# Side-chain edits in a minibinder for an Alistipes glycosyltransferase

The target is a glycosyltransferase family 2 protein from Alistipes.

Target sequence, possibly a single domain of the protein: MNNPKVTIIIPVYKTEKYLAASVRSAIDQTYGNLEIILVDDGSPDGSPGICDDFAKKYAHVSVIHKPNGGLSSARNAGIQAATGFYTLFLDSDDRLVPNTVELMVAEALSTGADCVIPNSYFKVYEDKEQRHLSRHFESRYFEEDPILFALNIIIQQGRARRATAVLYKSSIIRDNGIEFPDKTISEDFFFNLDYMLRAEKLAMLPPPHLALPETQRQHILLLFRGFLFDHHPYG

Starting binder sequence: MLSKYERMERFIRAVLYIVFEIDFGVPISDEDIKELTDFALDPGSTEESYEELLNRKYGGNERMRRANKRIAKVVWERRERLKKR

Co-folded model of the target and the binder:
């Protein structure tokens, strides 16, 4: 498997100010074998028109227009339409660094991982962007029990339990009926928990300074909201 | 090496901590975790009976009960995977 297809699912609701930059970050990936699915969740602003414009201009971009049902329903609609070997979620007010997908696919193929977790993000507030690196742990899988390792990462980063900018193997999602729950607190956490229980091998991208030359580190950064975990005392 | 009991206990503890202490703001207790772990590993237990136990301990509103249904599902998936080891 040399060039697996990756589906990027972008749920869209009331993000007309940010949407074009988000979609462009997905289109502009250095990884070429992409399917981009915009799921318009009944947006009342200019977002639906922006979705349509991208779908008309780019053959690998498609749009699903649906009645408003919330973030989970939009992501689930994208899952049902996805045809890629891998699936990645991107929120319509976030952006990806240009080589995100390339690096995540390379990590998945080299390690055999069923799931690749990002190592960094930018936060954007006001007129400024600030880089926030995830606290890196040694990128070794917990050989005995991978899900306990993943839970420890989630707990140590505190609030970051997000499904965005994670590379998932699509067959695991579909074959096990994994979906984002509706009307439930912790939607992303339950999705990830369902997924990780069925994944055999998890990976985290190595930190930029350990994996690539200094000049390439700027392209590894992922825009991601808060995948940071607090310490959790297990015993 | 972790025992099957330790693997289930740590799993249940982590999930309850994230869902109840972090997300709901409801404290969990070591006593509840022990009882929930013992119940999950009891051969006579079912996913449904586990959900009922969770609802008795943490089912104060509809949102918590919906979360408990999801917790029972993942605990049962964990249990089945631990049996294969």
């Amino acid at each position: 498997m040399n060039n697996p297809k990756v589906t990027i699912i972008i749920p869209v609701y009331k993000t007309e100010k940010y949407l074009a930059a988000s979609v462009r970050s997905a289109i502009d990936q250095t990884y070429g074998n992409l399917e981009i699915i915009l799921v318009d969740d009944g947006s009342p602003d200019g977002s639906p028109g922006i979705c349509d414009d991208f779908a008309k201009k780019y053959a690998h971009v498609s749009v699903i227009h649906k009645p408003n049902g919330g973030l989970s329903s939009a992501r689930n609609a994208g899952i049902q339409a996805a045809t890629g070997f891998y699936t990645l979620f991107l929120d319509s007010d976030d952006r990806l660094v240009p080589n995100t997908v390339e690096l995540m696919v390379a990590e998945a193929l080299s390690t055999g991982a069923d799931c690749v977790i990002p190592n960094s993000y930018f936060k954007v507030y006001e007129d400024k962007e600030q880089r926030h690196l995830s606290r890196h742990f040694e990128s070794r899988y917990f050989e005995e029990d991978p899900i306990l390792f993943a839970l420890n990462i989630i707990i140590q980063q505190g609030r970051a339990r997000r499904a965005t900018a994670v590379l998932y193997k699509s067959s695991i999602i579909r074959d096990n009926g994994i979906e984002f729950p509706d009307k439930t607190i912790s939607e992303d956490f339950f999705f990830n928990l369902d997924y990780m229980l069925r994944a055999e091998k998890l990976a985290m991208l190595p930190p930029p300074h350990l994996a690539l030359p200094e000049t390439q580190r700027q392209h590894i950064l992922l825009l991601f909201r808060g995948f940071l975990f607090d310490h959790h005392p297990y015993g | 090496m972790l025992s099957k009991y330790e693997r289930m206990e740590r799993f249940i503890r982590a999930v309850l901590y994230i869902v109840f202490e972090i997300d709901f703001g409801v404290p969990i207790s070591d006593e509840d975790i022990k009882e929930l772990t013992d119940f999950a590993l009891d051969p006579g237990s079912t996913e449904e009976s586990y959900e009922e136990l969770l609802n008795r301990k943490y089912g104060g509103n509809e949102r918590m009960r919906r979360a408990n249904k999801r917790i029972a599902k993942v605990v049962w998936e964990r249990r089945e995977r631990l049996k294969k080891r």

All structures and effects on binding described here are computed, and none has been measured.

## 1. p.Arg63Gln and p.Arg78Tyr

With p.Arg63Gln and p.Arg78Tyr, both in the binder's helix 4, the variant ranks higher than the starting design. It becomes the template, the best design so far, on which further edits are made.

Arg63 only grazes target Ile185, whereas Gln63 rests against it and hydrogen-bonds to the backbone of target Lys183 and Ile185. At position 78, a salt bridge to target Asp145 becomes a hydrogen bond, and the tyrosine lies against Asp145 and Ile147 while keeping the contact with Leu197. An aromatic ring with a polar tip plausibly suits this meeting of charged and hydrophobic surface, but either edit could account for the gain.

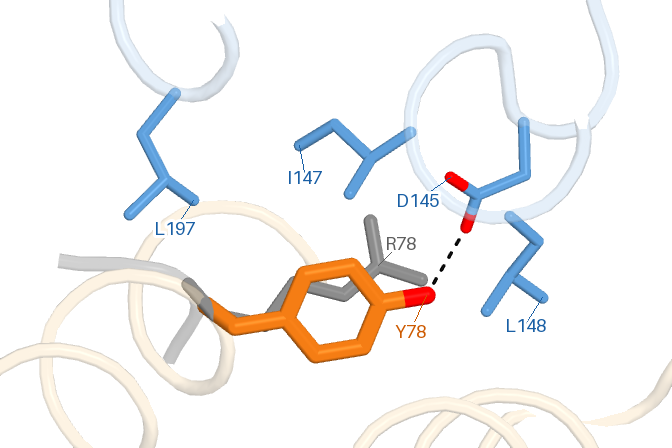
The site of p.Arg78Tyr, with the old side chain in gray, the new one in orange, and target Asp145, Ile147, Leu148 and Leu197 in blue. Here and below, any dashes link polar atoms that lie close in one sampled model; the text follows the consensus of the predictions, so the two can differ.

## 2. p.Arg7Ala and p.Gln63Glu

The variant carrying p.Arg7Ala and p.Gln63Glu ranks level with the template, which is retained.

Arg7, in the binder's helix 1, hydrogen-bonds to the backbone of target Glu144, forms a salt bridge with Asp145 and leans on Leu148. Alanine is too short to do more than brush this patch. Binder Glu63 keeps its hydrogen bond to the target's Ile185 backbone but loses the one to Lys183. The lost interactions appear to be worth less than their chemistry would suggest.

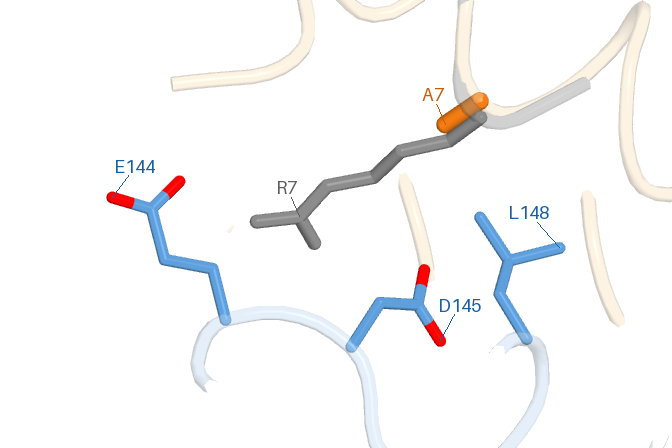
The edit p.Arg7Ala beside target Glu144, Asp145 and Leu148.

## 3. p.Val19Ser and p.Arg85Phe

Combining p.Val19Ser with p.Arg85Phe gives a variant that ranks lower, and neither edit is kept.

Val19, in helix 1 of the binder, sits against target Phe189 and Phe190. The smaller, polar serine makes only glancing contact with target Ser186 and Phe190. At the binder's C-terminus, Phe85 settles against target Glu144 and Asp145, where arginine had little contact. Uncovering the aromatic pair is a likely cost, although a hydrophobic ring beside acidic residues may also be unfavorable.

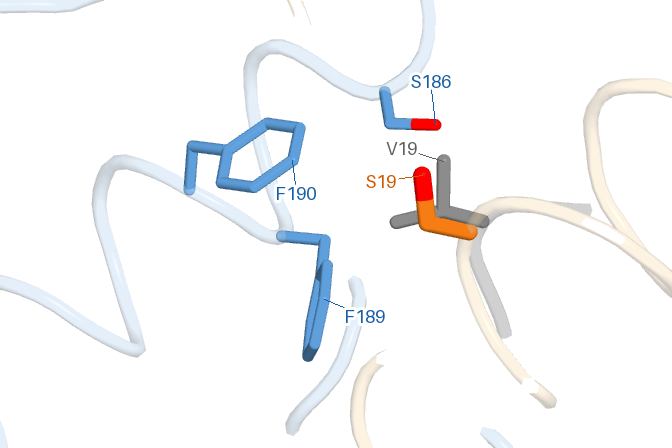
The edit p.Val19Ser with target Ser186, Phe189 and Phe190.

## 4. p.Arg7Lys and p.Glu77Lys

The edits p.Arg7Lys and p.Glu77Lys leave the ranking essentially unchanged, so the template stays.

Binder Lys7 retains contact with target Leu148 but gives up arginine's polar interactions. In helix 4, Glu77 forms a salt bridge with target Arg198 while lying near the like-charged Asp194. Lys77 still touches target Leu197, but its own like-charged neighbor is Arg198. With both signs of charge nearby, reversing the binder's charge may simply trade one repulsion for another.

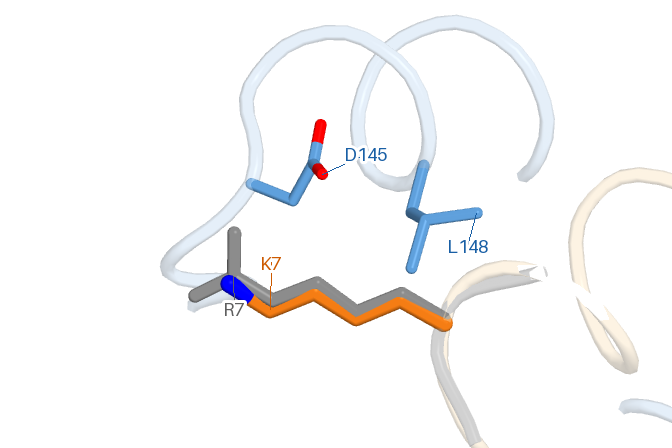
The edit p.Arg7Lys near target Asp145 and Leu148, with the old binder superimposed on the new pose.

## 5. p.Ile71Tyr

On its own, p.Ile71Tyr ranks lower than the template and is discarded.

Isoleucine and tyrosine at this helix 4 position both contact target Phe190, so the contacts do not explain the drop. One possibility is that the larger ring and its hydroxyl fit less comfortably than a compact aliphatic side chain.

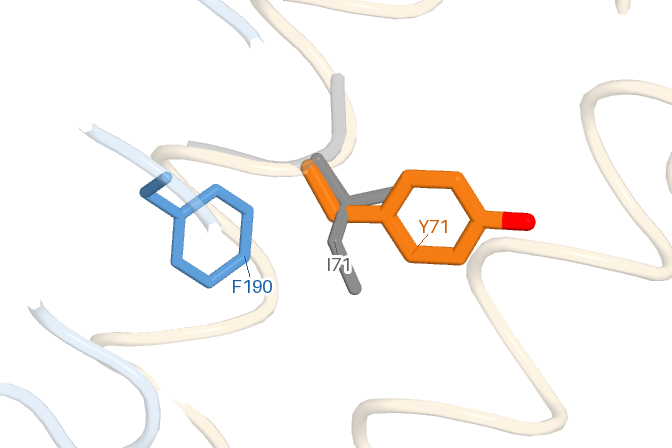
The edit p.Ile71Tyr next to target Phe190.

## 6. p.Glu77Gln and p.Leu82Val

Together, p.Glu77Gln and p.Leu82Val rank neither higher nor lower, and the template is unchanged.

Neutral Gln77 keeps the binder's contact with target Leu197, while losing both the salt bridge to Arg198 and the proximity of a like charge at Asp194. These effects may cancel, consistent with the earlier tolerance of lysine. Binder Leu82 only skims target Asp145, so little is lost when valine makes no lasting contact.

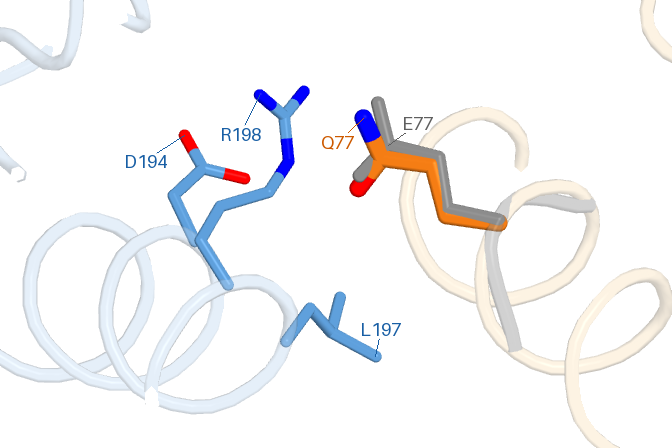
The edit p.Glu77Gln among target Asp194, Leu197 and Arg198.

## 7. p.Ala67Lys

The single edit p.Ala67Lys ranks far lower and is not carried forward.

Ala67, in the binder's helix 4, places its methyl group against target Phe190. Lysine loses that contact, reaching instead to target Thr184 and hydrogen-bonding to the backbone of Ile185. Binder Asp23 also loses its contact with Ile185. A long, charged side chain probably disrupts a close fit here, at a cost that the new hydrogen bond cannot repay.

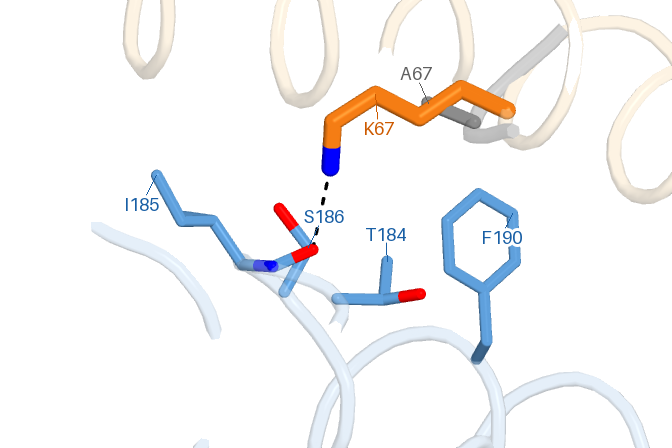
The edit p.Ala67Lys with target Thr184, Ile185, Ser186 and Phe190.

## 8. p.Arg81Leu

With p.Arg81Leu the ranking holds steady, and the template keeps its arginine.

Near the end of the binder's helix 4, Arg81 touches target Ile147 and hydrogen-bonds to the backbone of Leu197. Leucine replaces these interactions with nonpolar contact to Leu197. The two arrangements seem to be of similar value at this edge of the interface.

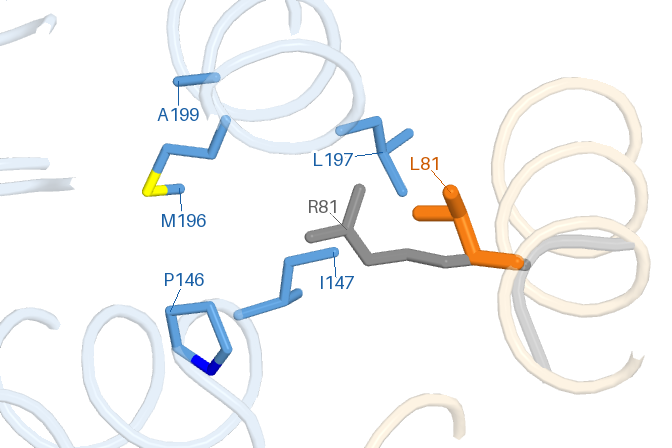
The edit p.Arg81Leu near target Pro146, Ile147, Met196, Leu197 and Ala199.

## 9. p.Arg70Gln

The variant with p.Arg70Gln ranks higher and becomes the new template.

Arg70, in the binder's helix 4, lies against target Pro181 and Phe190 and forms a salt bridge with Asp194. Glutamine keeps the nonpolar contacts without the bridge. Elsewhere, binder Glu77 gains close contact with target Arg198, and binder Asp23 loses contact with Ile185. A shorter, neutral side chain may be easier to bury beside these rings, particularly as binder Lys73 already offers Asp194 a partner.

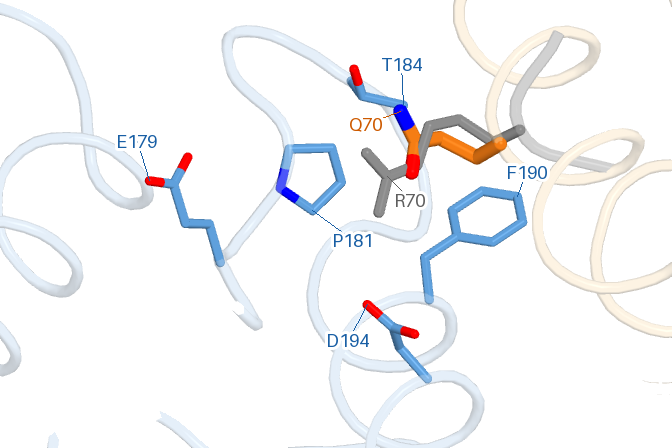
The edit p.Arg70Gln with target Glu179, Pro181, Thr184, Phe190 and Asp194.

## 10. p.Val19Ile and p.Lys73Trp

Pairing p.Val19Ile with p.Lys73Trp produces a variant that ranks far lower, and both edits are dropped.

Binder Ile19 meets the same target residues as valine, Phe189 and Phe190, but with an extra carbon to accommodate. In helix 4, Trp73 replaces lysine's salt bridge to target Asp194 with a bulky ring against Asp194 and Arg198. Binder Gln63 and Glu77 also lose packing against target Ile185 and Arg198, respectively. Crowding, an unpaired Asp194 or both could be responsible.

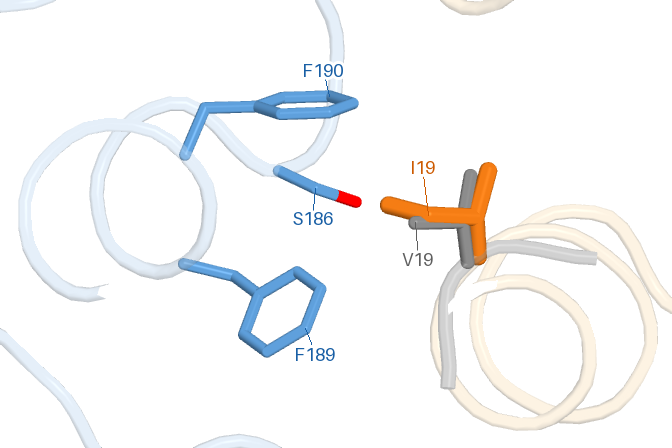
The edit p.Val19Ile beside target Ser186, Phe189 and Phe190.

## 11. p.Gln70Tyr

The edit p.Gln70Tyr ranks lower, so glutamine remains in the template.

Binder Tyr70 preserves the contacts with target Pro181 and Phe190 and adds Thr184, while binder Arg85 gains a salt bridge to target Asp145. These gains do not explain the result. Since glutamine ranks above both arginine and tyrosine, the site may prefer a side chain of moderate size.

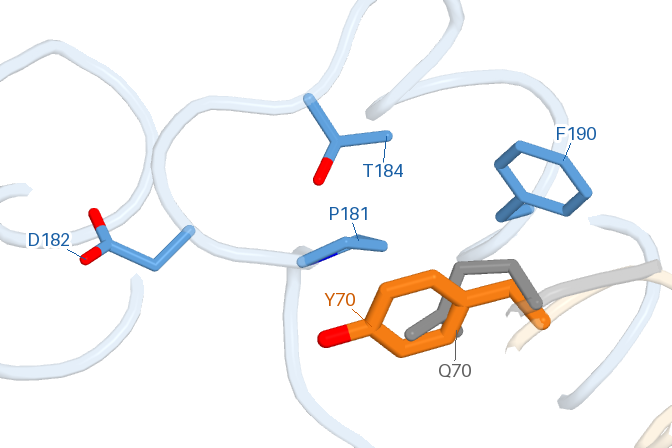
The edit p.Gln70Tyr with target Pro181, Asp182, Thr184 and Phe190.

## 12. p.Gln63Phe and p.Ala67Lys

A variant with both p.Gln63Phe and p.Ala67Lys ranks far lower and is set aside.

Binder Phe63 cannot make glutamine's hydrogen bonds to the target backbone and scarcely reaches Ile185. Binder Lys67 again loses target Phe190, this time hydrogen-bonding to Ser186 and the Ile185 backbone. Because p.Ala67Lys alone causes a large drop, it may be enough to explain this one, leaving the effect of phenylalanine uncertain.

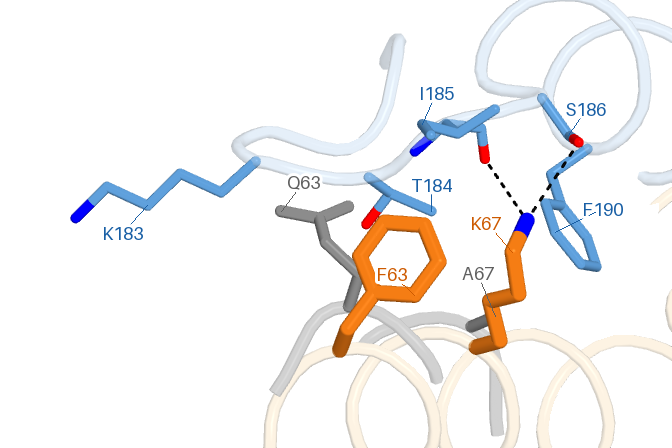
The edits p.Gln63Phe and p.Ala67Lys near target Lys183, Thr184, Ile185, Ser186 and Phe190.

## 13. p.Ala14Lys and p.Val74Leu

With p.Ala14Lys and p.Val74Leu, the variant ranks higher and takes over as the template.

Ala14, in the binder's helix 1, touches only target Leu151. Lysine lays its hydrocarbon stem along Leu148, Leu151 and Ile155, while its amino group forms a salt bridge with Glu143 and a hydrogen bond with Asn152. In helix 4, Leu74 keeps valine's contacts with target Leu193 and Leu197 and extends to Phe190 and Asp194. Both edits appear to fill available space, and their contributions cannot be separated.

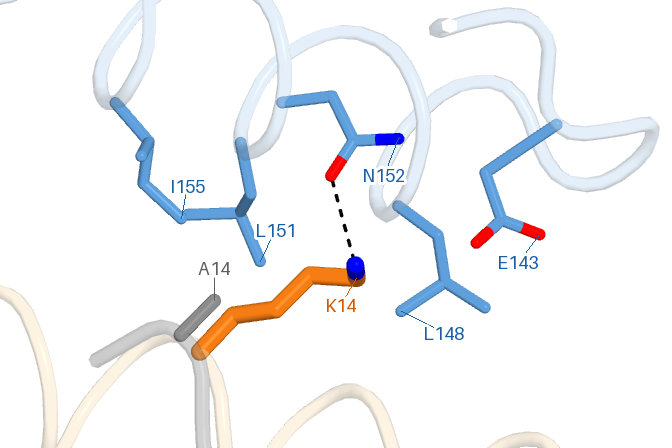
The edit p.Ala14Lys with target Glu143, Leu148, Leu151, Asn152 and Ile155.

## 14. p.Gln63Glu

Tested alone, p.Gln63Glu ranks on a par with the template and is not adopted.

Binder Glu63 still rests against target Ile185 but loses the backbone hydrogen bonds to Lys183 and Ile185. Unlike glutamine's amide, a carboxylate cannot donate a hydrogen bond. As in variant 2, the exchange is tolerated, suggesting that these bonds are not essential.

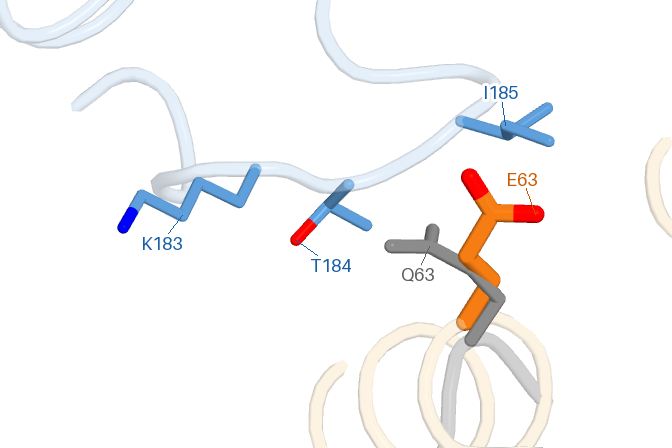
The edit p.Gln63Glu beside target Lys183, Thr184 and Ile185.

## 15. p.Leu2Ala and p.Arg10Lys

The ranking barely moves with p.Leu2Ala and p.Arg10Lys, so the template stands.

Leu2, in the binder's N-terminal loop, has only marginal target contact, and alanine has none that persists. In helix 1, Lys10 reproduces arginine's salt bridge to target Glu143 and its contact with Leu148. Binder Lys14 loses its own bridge to Glu143, while binder Arg7 regains contact with Leu148. One positive partner may be enough for that glutamate.

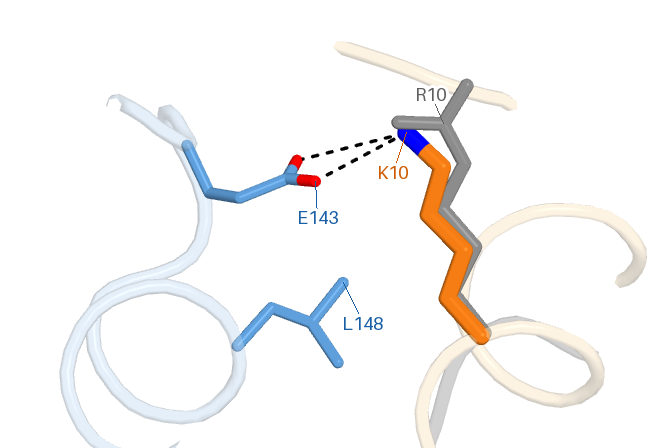
The edit p.Arg10Lys with target Glu143 and Leu148.

## What this target wants from a binder

The best design is variant 13, which carries p.Ala14Lys, p.Arg63Gln, p.Arg70Gln, p.Val74Leu and p.Arg78Tyr. It ranks far higher than the starting design, and its interface is predicted with confidence.

Final binder sequence: MLSKYERMERFIRKVLYIVFEIDFGVPISDEDIKELTDFALDPGSTEESYEELLNRKYGGNEQMRRANKQIAKLVWEYRERLKKR

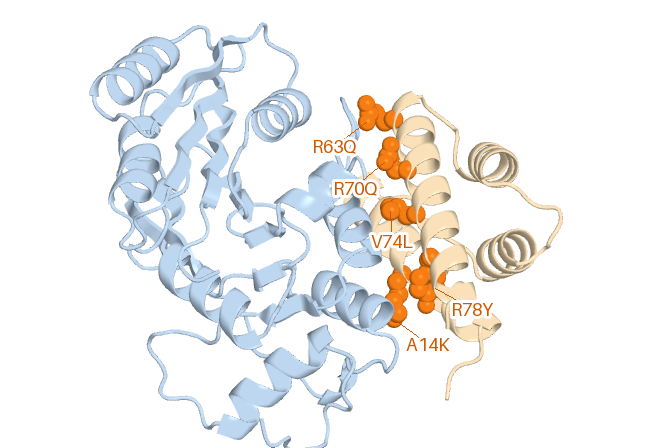
The final complex, with the target in pale blue, the binder in pale orange and side chains that differ from the start as orange spheres.

The predictions favor a closely fitted hydrophobic center. Binder Phe11, Val15, Tyr17 and Ile18, which were never edited, cover a target surface that includes Ile147, Leu151, Ile155, Phe189 and Leu193. Around target Phe190, the favored binder residues are small Ala67, aliphatic Val19 and Ile71, and neutral Gln70. Lysine at 67 and tyrosine at 70 or 71 are best avoided. Serine or isoleucine at 19 and tryptophan at 73 also call for caution, though each appears only alongside another edit.

Larger side chains appear welcome at binder positions 14, 74 and 78, with the caveat that each was changed as part of a pair. Lys14 and Tyr78 span hydrophobic surface and reach polar partners, while Leu74 extends the nonpolar contact.

Toward the rim, the modelled design pairs binder Lys73 with target Asp194, binder Asp23 with target Arg161, and binder Arg10 with target Glu143. Binder positions 2, 7, 77, 81 and 82 tolerate the substitutions tried, as do 10 with lysine and 63 with glutamate. Overall, the predictions favor side chains sized to their sites over additional hydrogen bonds or salt bridges.